# Reshaping a minibinder for an Oceanospirillales gamma-glutamylcyclotransferase family protein

The target was a gamma-glutamylcyclotransferase family protein from Oceanospirillales.

Target sequence: MEQLVFVYGSLRQGAHCHERMAGAHFLGFEQTPPIYAFYSLGLYPAAVEGGNQRLLGEIYRVNPLQLELLDQFERYPDLYQRSRIPSRYGHSWIYTMPRPPADGRLLGHGDWLLEI

Starting binder: MKKFTLKEYEKEFKKILKNHPKAYKFLKKLMKESSKEEIEELLKNFSKASEPRLPSLTDKEIKHAIKIHLKRYRKRKQ

The two are predicted to dock like this:
């Protein structure tokens, strides 16, 4: 069963891990509801629920194997967790951290490409 | 922030990238051509907050990230 994933960080087009999305079907650009705090961790970001920031990103359609590989990449469920958000393409997974990251830098915007 | 010598920066990056020897070798070479401010900026990008996902990244991805962040820093400085 195929599902949707919203990517807002290192997996985005132009970011350093984007090649990992090569087998997934890109559906389009989207933004989240304004419910996040968005942190830079240096090499990559983390979204945490509990803020007022919309995140800009990309929606992909993935098969079960691709989702499992993304879970492994994100260290789900140990590092990142995932939840659902609405999108123009249907409900989508988003990877978030359960708590604000130690030593993360809070961003005043929601577009990781501005940090790279 | 404490001032480091080039060798002290190398020691810190070798520890951070212990499992990514090709990325470390690339970074070591790049640091010889970089200012101390540029090296400090790169070190910030390898903060403790980044460490938990480093094992998921390849040497190629880490090299790509180093290039992206250094290019961004240099563009902003000019």
């Amino acid at each position: 069963m195929e599902q949707l994933v919203f990517v807002y960080g290192s997996l985005r087009q132009g970011a350093h891990c984007h090649e990992r999305m090569a087998g997934a079907h890109f559906l389009g650009f989207e933004q989240t509801p304004p419910i996040y705090a968005f942190y830079s961790l240096g090499l990559y970001p983390a979204a945490v629920e509990g803020g007022n920031q919309r995140l800009l990103g990309e929606i992909y359609r993935v098969n079960p194997l691709q989702l499992e590989l993304l879970d492994q990449f994100e260290r789900y469920p140990d590092l990142y967790q995932r939840s659902r958000i609405p999108s123009r393409y249907g409900h989508s997974w988003i990877y978030t951290m359960p708590r604000p990251p130690a030593d993360g830098r809070l961003l005043g915007h929601g577009d990781w490409l501005l940090e790279i | 922030m404490k001032k480091f010598t080039l060798k002290e920066y190398e020691k810190e990056f070798k520890k951070i990238l212990k499992n990514h020897p090709k990325a470390y070798k690339f970074l070591k070479k790049l640091m010889k051509e970089s200012s101390k401010e540029e090296i400090e900026e790169l070190l910030k990008n390898f903060s403790k907050a980044s460490e938990p996902r480093l094992p998921s990244l390849t040497d190629k991805e880490i090299k790509h990230a180093i290039k992206i962040h250094l290019k961004r820093y240099r563009k902003r400085k000019q």

Every structure and binding outcome here was predicted by computation, not measured.

## Helix 3 and the loop that follows

The first variant made the substitution K48->N in the binder's loop, where the lysine only grazed target D103. It was predicted to weaken binding, and the complex could not be modelled with confidence. So light a contact does not explain the loss, and the starting design remained the current lead.

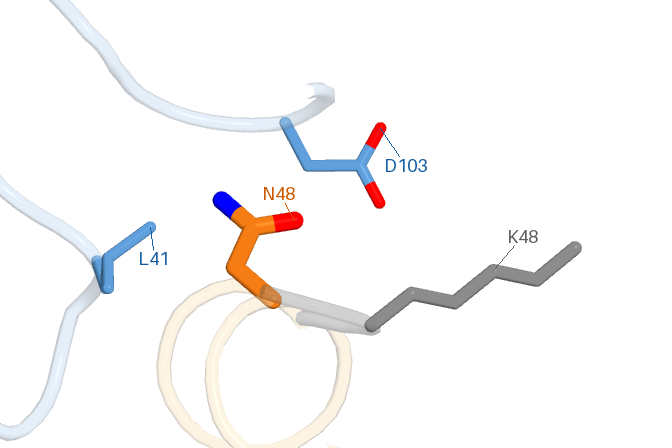
K48->N near target L41 and D103, with the old side chain in gray, the new one in orange and target residues in blue. Only one of the repeated predictions is pictured each time, with dashes for its possible hydrogen bonds; some don't hold up in repeat predictions, and the text doesn't count them.

In helix 3, N45->V replaced an asparagine that rested on target G42 and shared a backbone hydrogen bond with target L43. This was predicted to strengthen binding, and the variant became the current lead. The hydrogen bond dropped out, but the valine packed against both G42 and L43. A small nonpolar side chain probably suits this greasy patch better than an amide does.

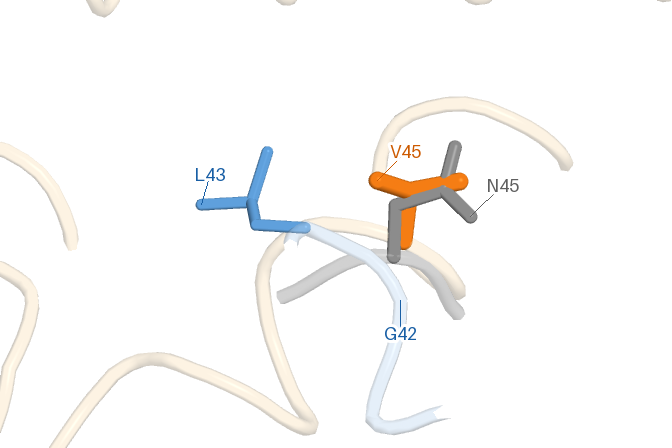
N45->V beside target G42 and L43.

A49->T and P52->E came together in the loop. The alanine had lain against target L43 and Y44, while the proline touched target L79 and hydrogen-bonded through its backbone to target R75. The pair was predicted to weaken binding. T49 picked up hydrogen bonds to target Y44 and D103 and now leaned on L41, while E52 kept the R75 bond but left L79. The new polar contacts may not have repaid the lost packing.

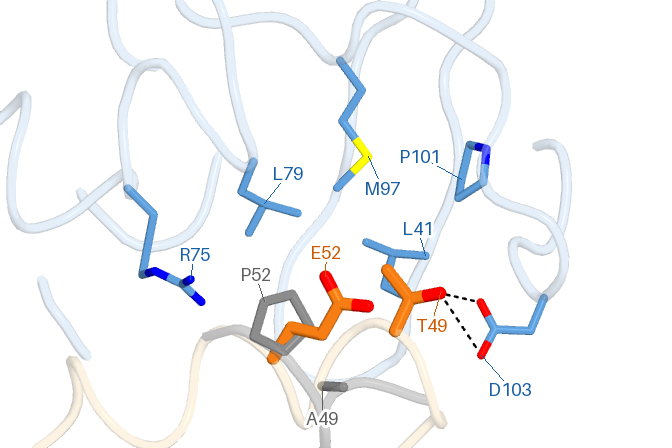
A49->T and P52->E near target L41, R75, L79 and D103, with the old binder overlaid on the new pose.

P52->E was next paired with H69->I. The proline contacted target R75 and L79, and the histidine, in helix 4, brushed target G42, L43, E115 and I116. Binding was predicted to weaken sharply. E52 preserved the proline's contacts, whereas I69 only grazed L43. That casts suspicion on position 69, though this variant could not separate the two substitutions.

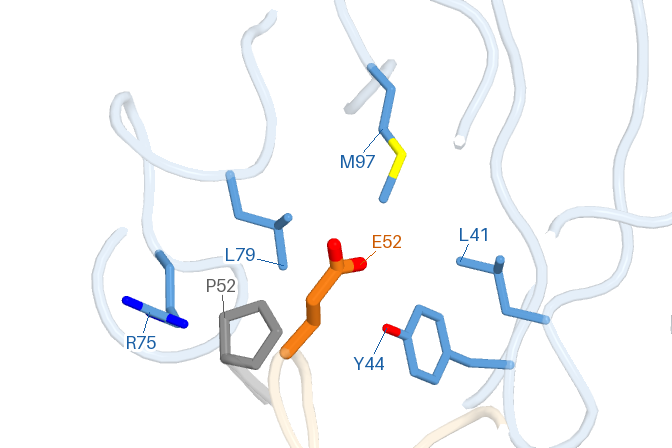
P52->E with target Y44, R75 and L79 among the surrounding residues.

K48->N then returned, this time alongside V45. In the current lead, the lysine lay on target L41 and close to the positive charge of target R105. Predicted binding was essentially unchanged, so the lead stayed. The asparagine made only glancing contact with target D103. Relief from charge repulsion may have offset the lost packing, but the earlier result shows that this substitution's effect depended on its background.

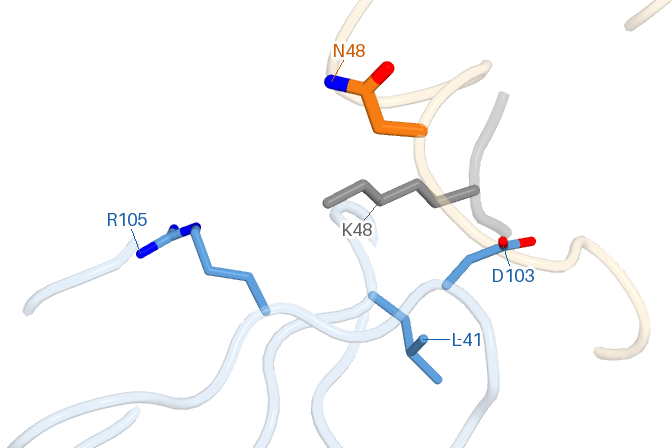
K48->N near target L41, D103 and R105.

## Helix 4 and the residues leading into it

F46->L and L57->P altered two nonpolar contacts, the phenylalanine's with target L43 and the leucine's with target F73. Together they were predicted to weaken binding greatly, and no reliable bound structure emerged. Leucine offers less surface than an aromatic ring, and proline restricts the backbone, so either could have been responsible.

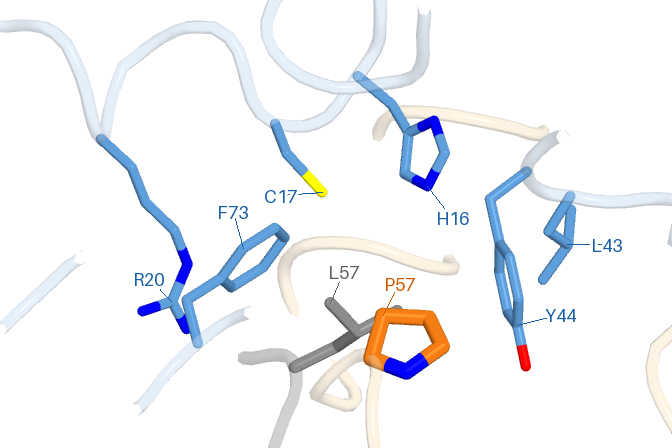
L57->P near target R20, L43, Y44 and F73.

Another variant combined F46->I, again at the contact with target L43, with E61->D. That glutamate in helix 4 sat against target C17 and formed a salt bridge with target R20. The prediction was for much weaker binding, once more without a trustworthy pose. Aspartate keeps the charge but might be too short to reach R20, and losing the ring at position 46 is an equally plausible cause.

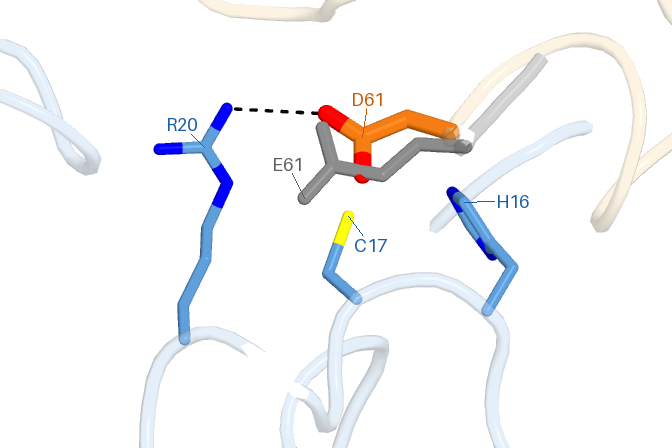
E61->D beside target H16, C17 and R20.

Also in helix 4, K60->H replaced the salt-bridge partner of target E19, and A65->N replaced an alanine nestled against target H16. A large weakening of binding was predicted. H60 made just a hydrogen bond to E19, while N65 hydrogen-bonded to H16 and pressed against both it and target L43. Asparagine is bulkier and less comfortable in a helix than alanine, which may have mattered, as may the missing salt bridge.

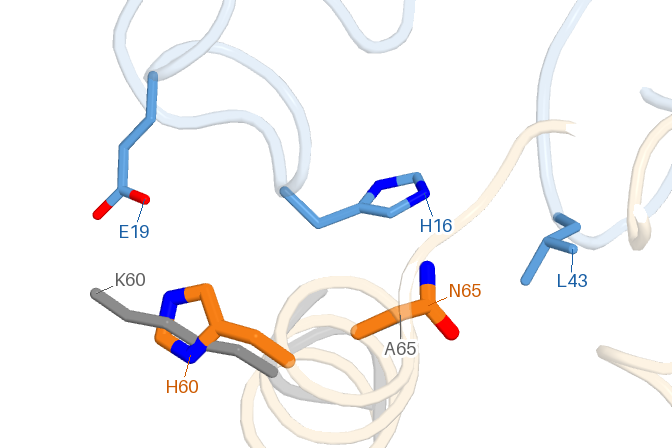
K60->H and A65->N with target H16, E19 and L43.

The next variant joined P52->E, at the contact with target R75 and L79, to H64->K, where the histidine rested on target H16. It was predicted to strengthen binding, and both substitutions entered the current lead. Each new residue kept its predecessor's contacts. Nearby, binder V45 and S47 gained hydrogen bonds to the backbone of target L43 and L41, and A49 moved from L43 to L41. Glutamate may complement the positive R75, although no salt bridge appeared, and neither substitution can be credited alone.

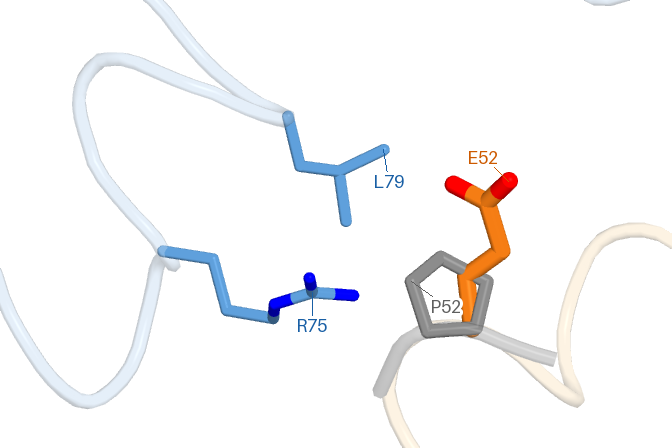
P52->E beside target R75 and L79.

H69->I was then tested by itself, replacing a histidine in faint contact with target G42, E115 and I116. It was predicted to weaken binding severely. The isoleucine merely skimmed target L43, and binder residues 45, 47 and 49 lost their hydrogen bonds to target L43, L41 and Y44. The histidine may help position helix 3 and the loop despite touching so little itself. This substitution could also account for the earlier loss when it accompanied P52->E.

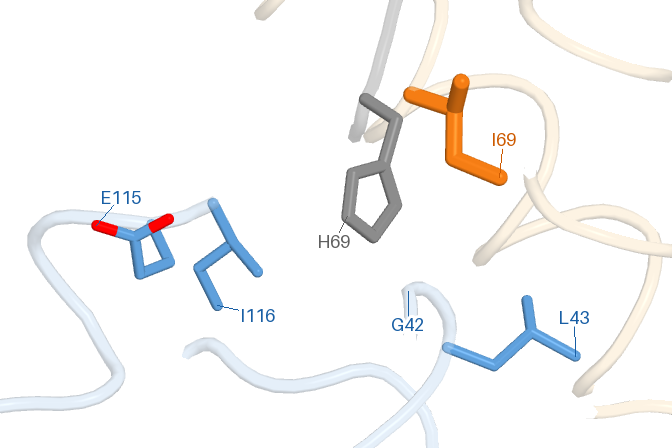
H69->I among target G42, L43, E115 and I116.

F46->Y added a hydroxyl to the ring lying on target L43, while H69->E replaced the same lightly engaged histidine. Here predicted binding weakened steeply. Y46 still packed on L43, E69 only brushed target E115, and binder S50 lost its packing against target Y44. A negative charge near E115 is probably unwelcome, and the result fits a need for histidine at 69, though the tyrosine may have contributed.

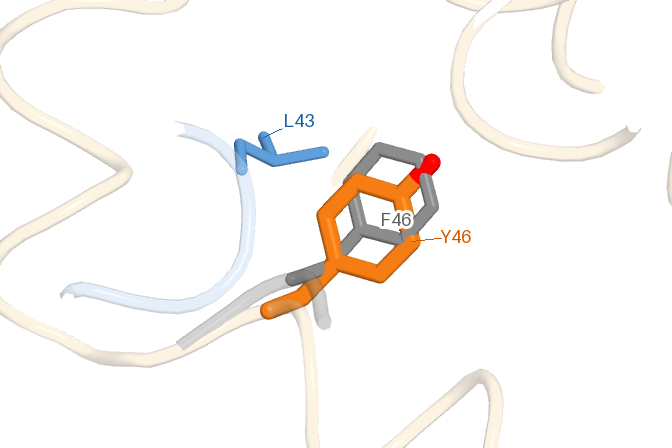
F46->Y against target L43.

## The loop and the two ends of helix 4

E52->V changed the loop's contact with target R75 and L79. With it came R72->I, replacing an arginine that hydrogen-bonded to the backbone of target L114 and E115 and lay along E115 and I116. The combination was predicted to weaken binding. V52 retained the glutamate's contacts, but I72 kept only the packing on I116. An isoleucine side chain cannot hydrogen-bond to the target's backbone, which may explain the decline.

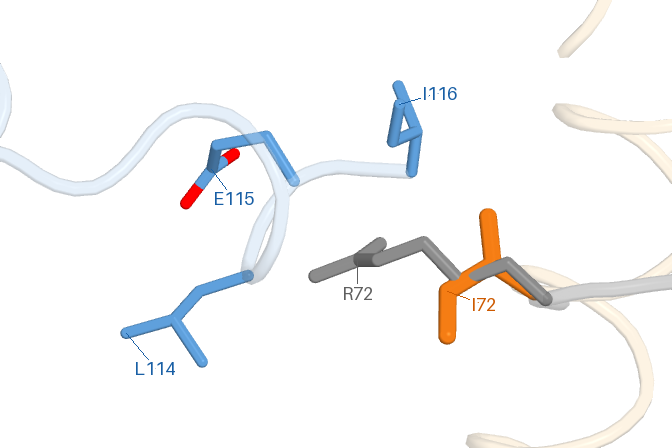
R72->I near target L114, E115 and I116.

In K48->H and K64->F, rings replaced two lysines, one grazing target D103 and the other resting on target H16. Weaker binding was predicted. Both new residues made the same contacts as the old ones, while binder S47 lost its hydrogen bond to target L41 and S50 its packing on target Y44. The contacts at the substituted positions offer no clear explanation.

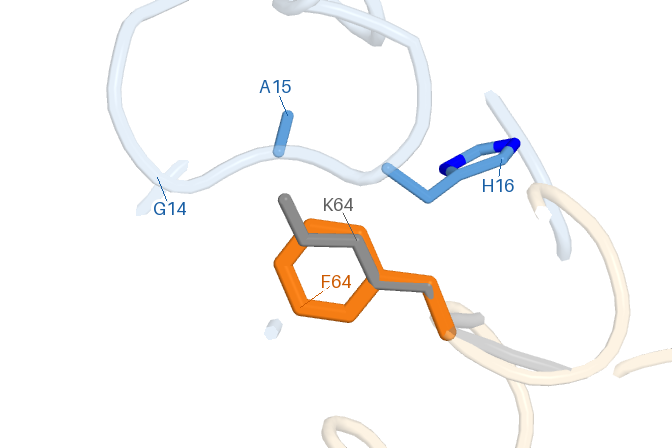
K64->F beside target G14, A15 and H16.

On its own, K60->Y exchanged the lysine that formed a salt bridge with target E19. It was predicted to leave binding about the same and was not carried forward. The tyrosine both hydrogen-bonded to E19 and packed against it, apparently making up for the missing charge. The salt bridge therefore looks replaceable.

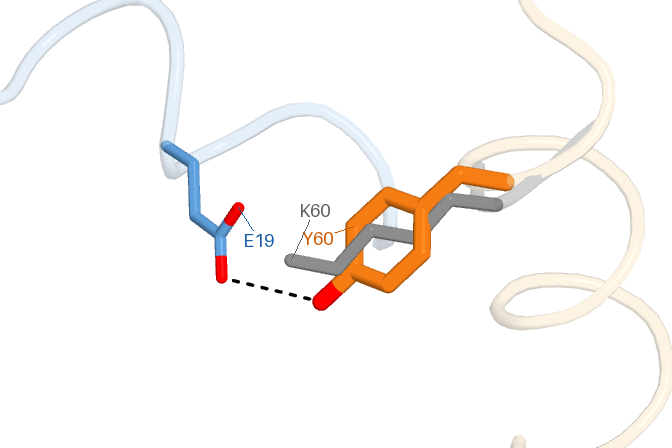
K60->Y next to target E19.

## From helix 3 to the tip of helix 4

V45->S and S47->V swapped two side chains in helix 3. The valine had packed on target L43 and shared a backbone hydrogen bond with it, and the serine had hydrogen-bonded to the backbone of target L41. The swap was predicted to weaken binding substantially. S45 touched target G42 and L43 without the hydrogen bond, V47 made no lasting contact, and binder A49 lost its hold on target L41 and Y44. The nonpolar and polar groups probably fitted better in their previous places.

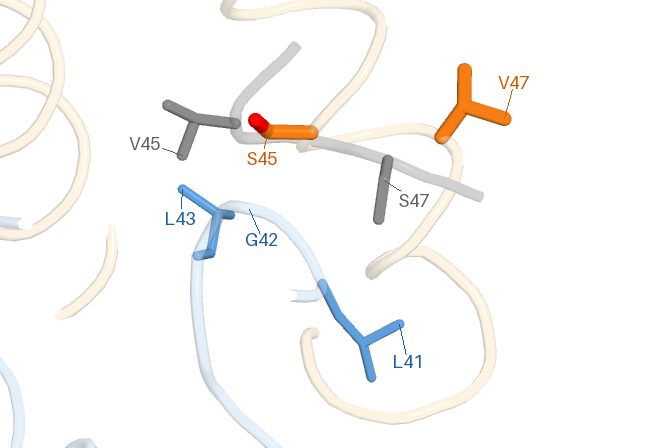
V45->S and S47->V along target L41, G42 and L43.

A49->R enlarged an alanine that touched target L41 and hydrogen-bonded through its backbone to target Y44. It came with E61->N, at the contact with target C17 and R20. Binding was predicted to weaken by a wide margin. R49 gained a salt bridge to target D103 but lost the Y44 bond. N61 hydrogen-bonded to target H16 and E19 but gave up the R20 salt bridge. The new interactions seem to have been a poor trade for the old ones.

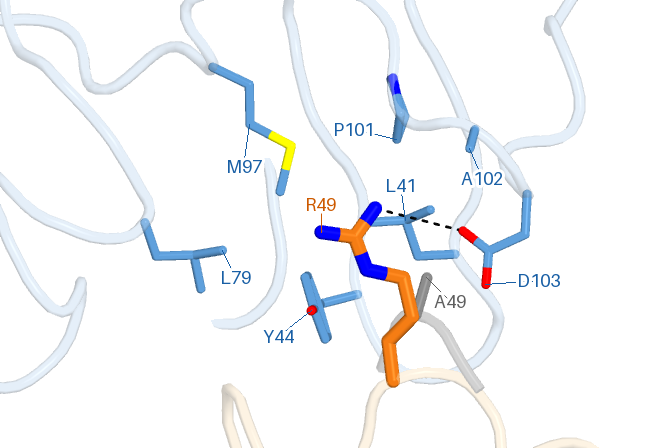
A49->R near target L41, Y44 and D103.

A49->W replaced the same alanine beside target L41 and Y44, and L54->I changed a loop leucine that lay on target L43. This pair was predicted to weaken binding markedly. The tryptophan packed on L41 and Y44 without the backbone hydrogen bond, and I54 lost consistent contact with the target. Binder residues 45 and 47 also lost their hydrogen bonds, suggesting that the added bulk or the branched isoleucine had displaced this stretch.

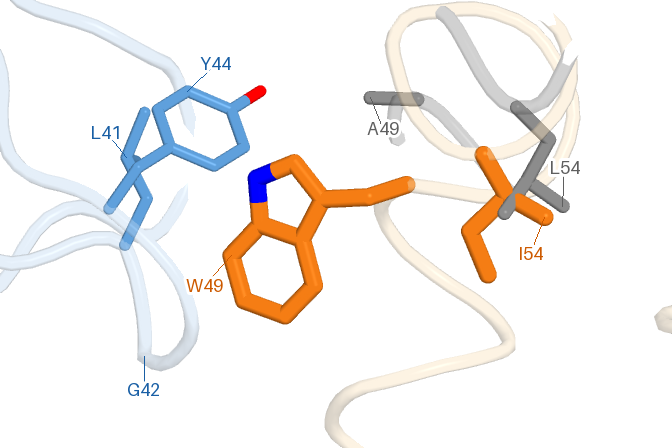
A49->W and L54->I near target L41, G42 and Y44, with the old binder overlaid on the new pose.

E51->P changed a loop glutamate with no persistent target contact, and R72->N shortened the arginine that reached target L114, E115 and I116. The two were predicted to strengthen binding, giving a new current lead. P51 still made no regular contact, while N72 packed on I116 and hydrogen-bonded to its backbone. Binder H69 settled onto I116, R53 gained packing on target L79, and S50 took over the Y44 hydrogen bond from A49, although S47 lost its bond to target L41. Proline may steady the loop, and asparagine offers a hydrogen bond that isoleucine could not, but their contributions were not separated.

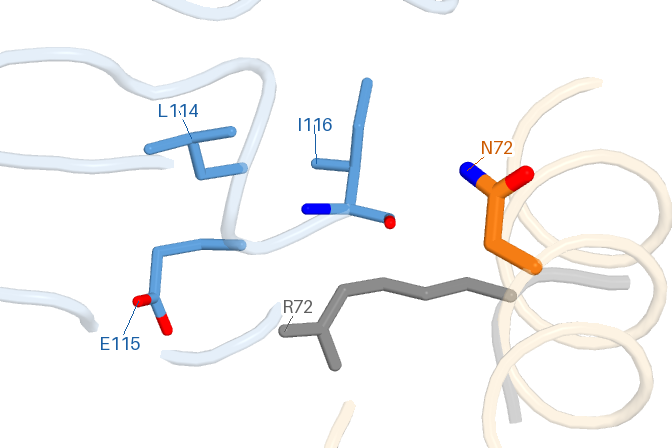
R72->N beside target L114, E115 and I116.

## The whole interface

That lead was the best design overall, carrying N45->V, E51->P, P52->E, H64->K and R72->N. Its interface was modelled confidently, and it was predicted to bind far more strongly than the starting design.

Final binder: MKKFTLKEYEKEFKKILKNHPKAYKFLKKLMKESSKEEIEELLKVFSKASPERLPSLTDKEIKKAIKIHLKNYRKRKQ

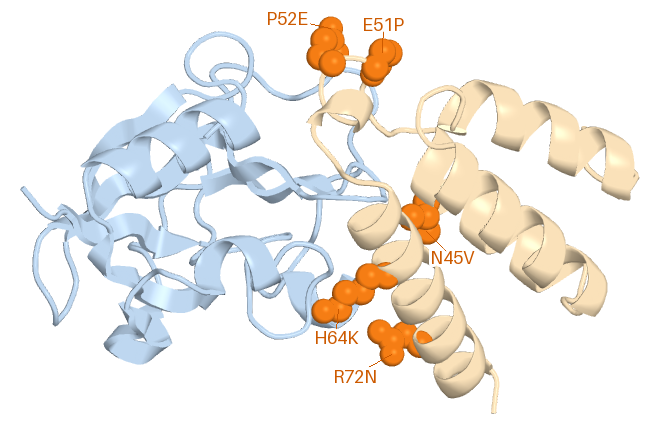
The final complex, with the target in pale blue, the binder in pale orange and side chains that differ from the start as orange spheres.

The predictions favor nonpolar side chains around target G42 and L43, with valine at binder position 45 and phenylalanine at 46. They also favor a small residue at 49, in a loop whose backbone hydrogen-bonds to target Y44 and R75. Binder R53, never varied, packed on target Y44, F73 and L79 and formed a salt bridge with E74, while binder L57 also covered F73.

Along helix 4, the favored pattern is lysine or tyrosine at 60 for target E19, glutamate at 61 for target R20, and K64, a small A65 and a nonpolar I68 around target H16. Near target I116, it is histidine at 69 and a side chain at 72 that can hydrogen-bond to the target's backbone.

The clearest thing to avoid is isoleucine at 69, which was predicted to weaken binding greatly on its own. Enlarging A49 or A65, shortening E61, and replacing F46, S47, L54 or L57 also look risky, though those substitutions were only tested in pairs.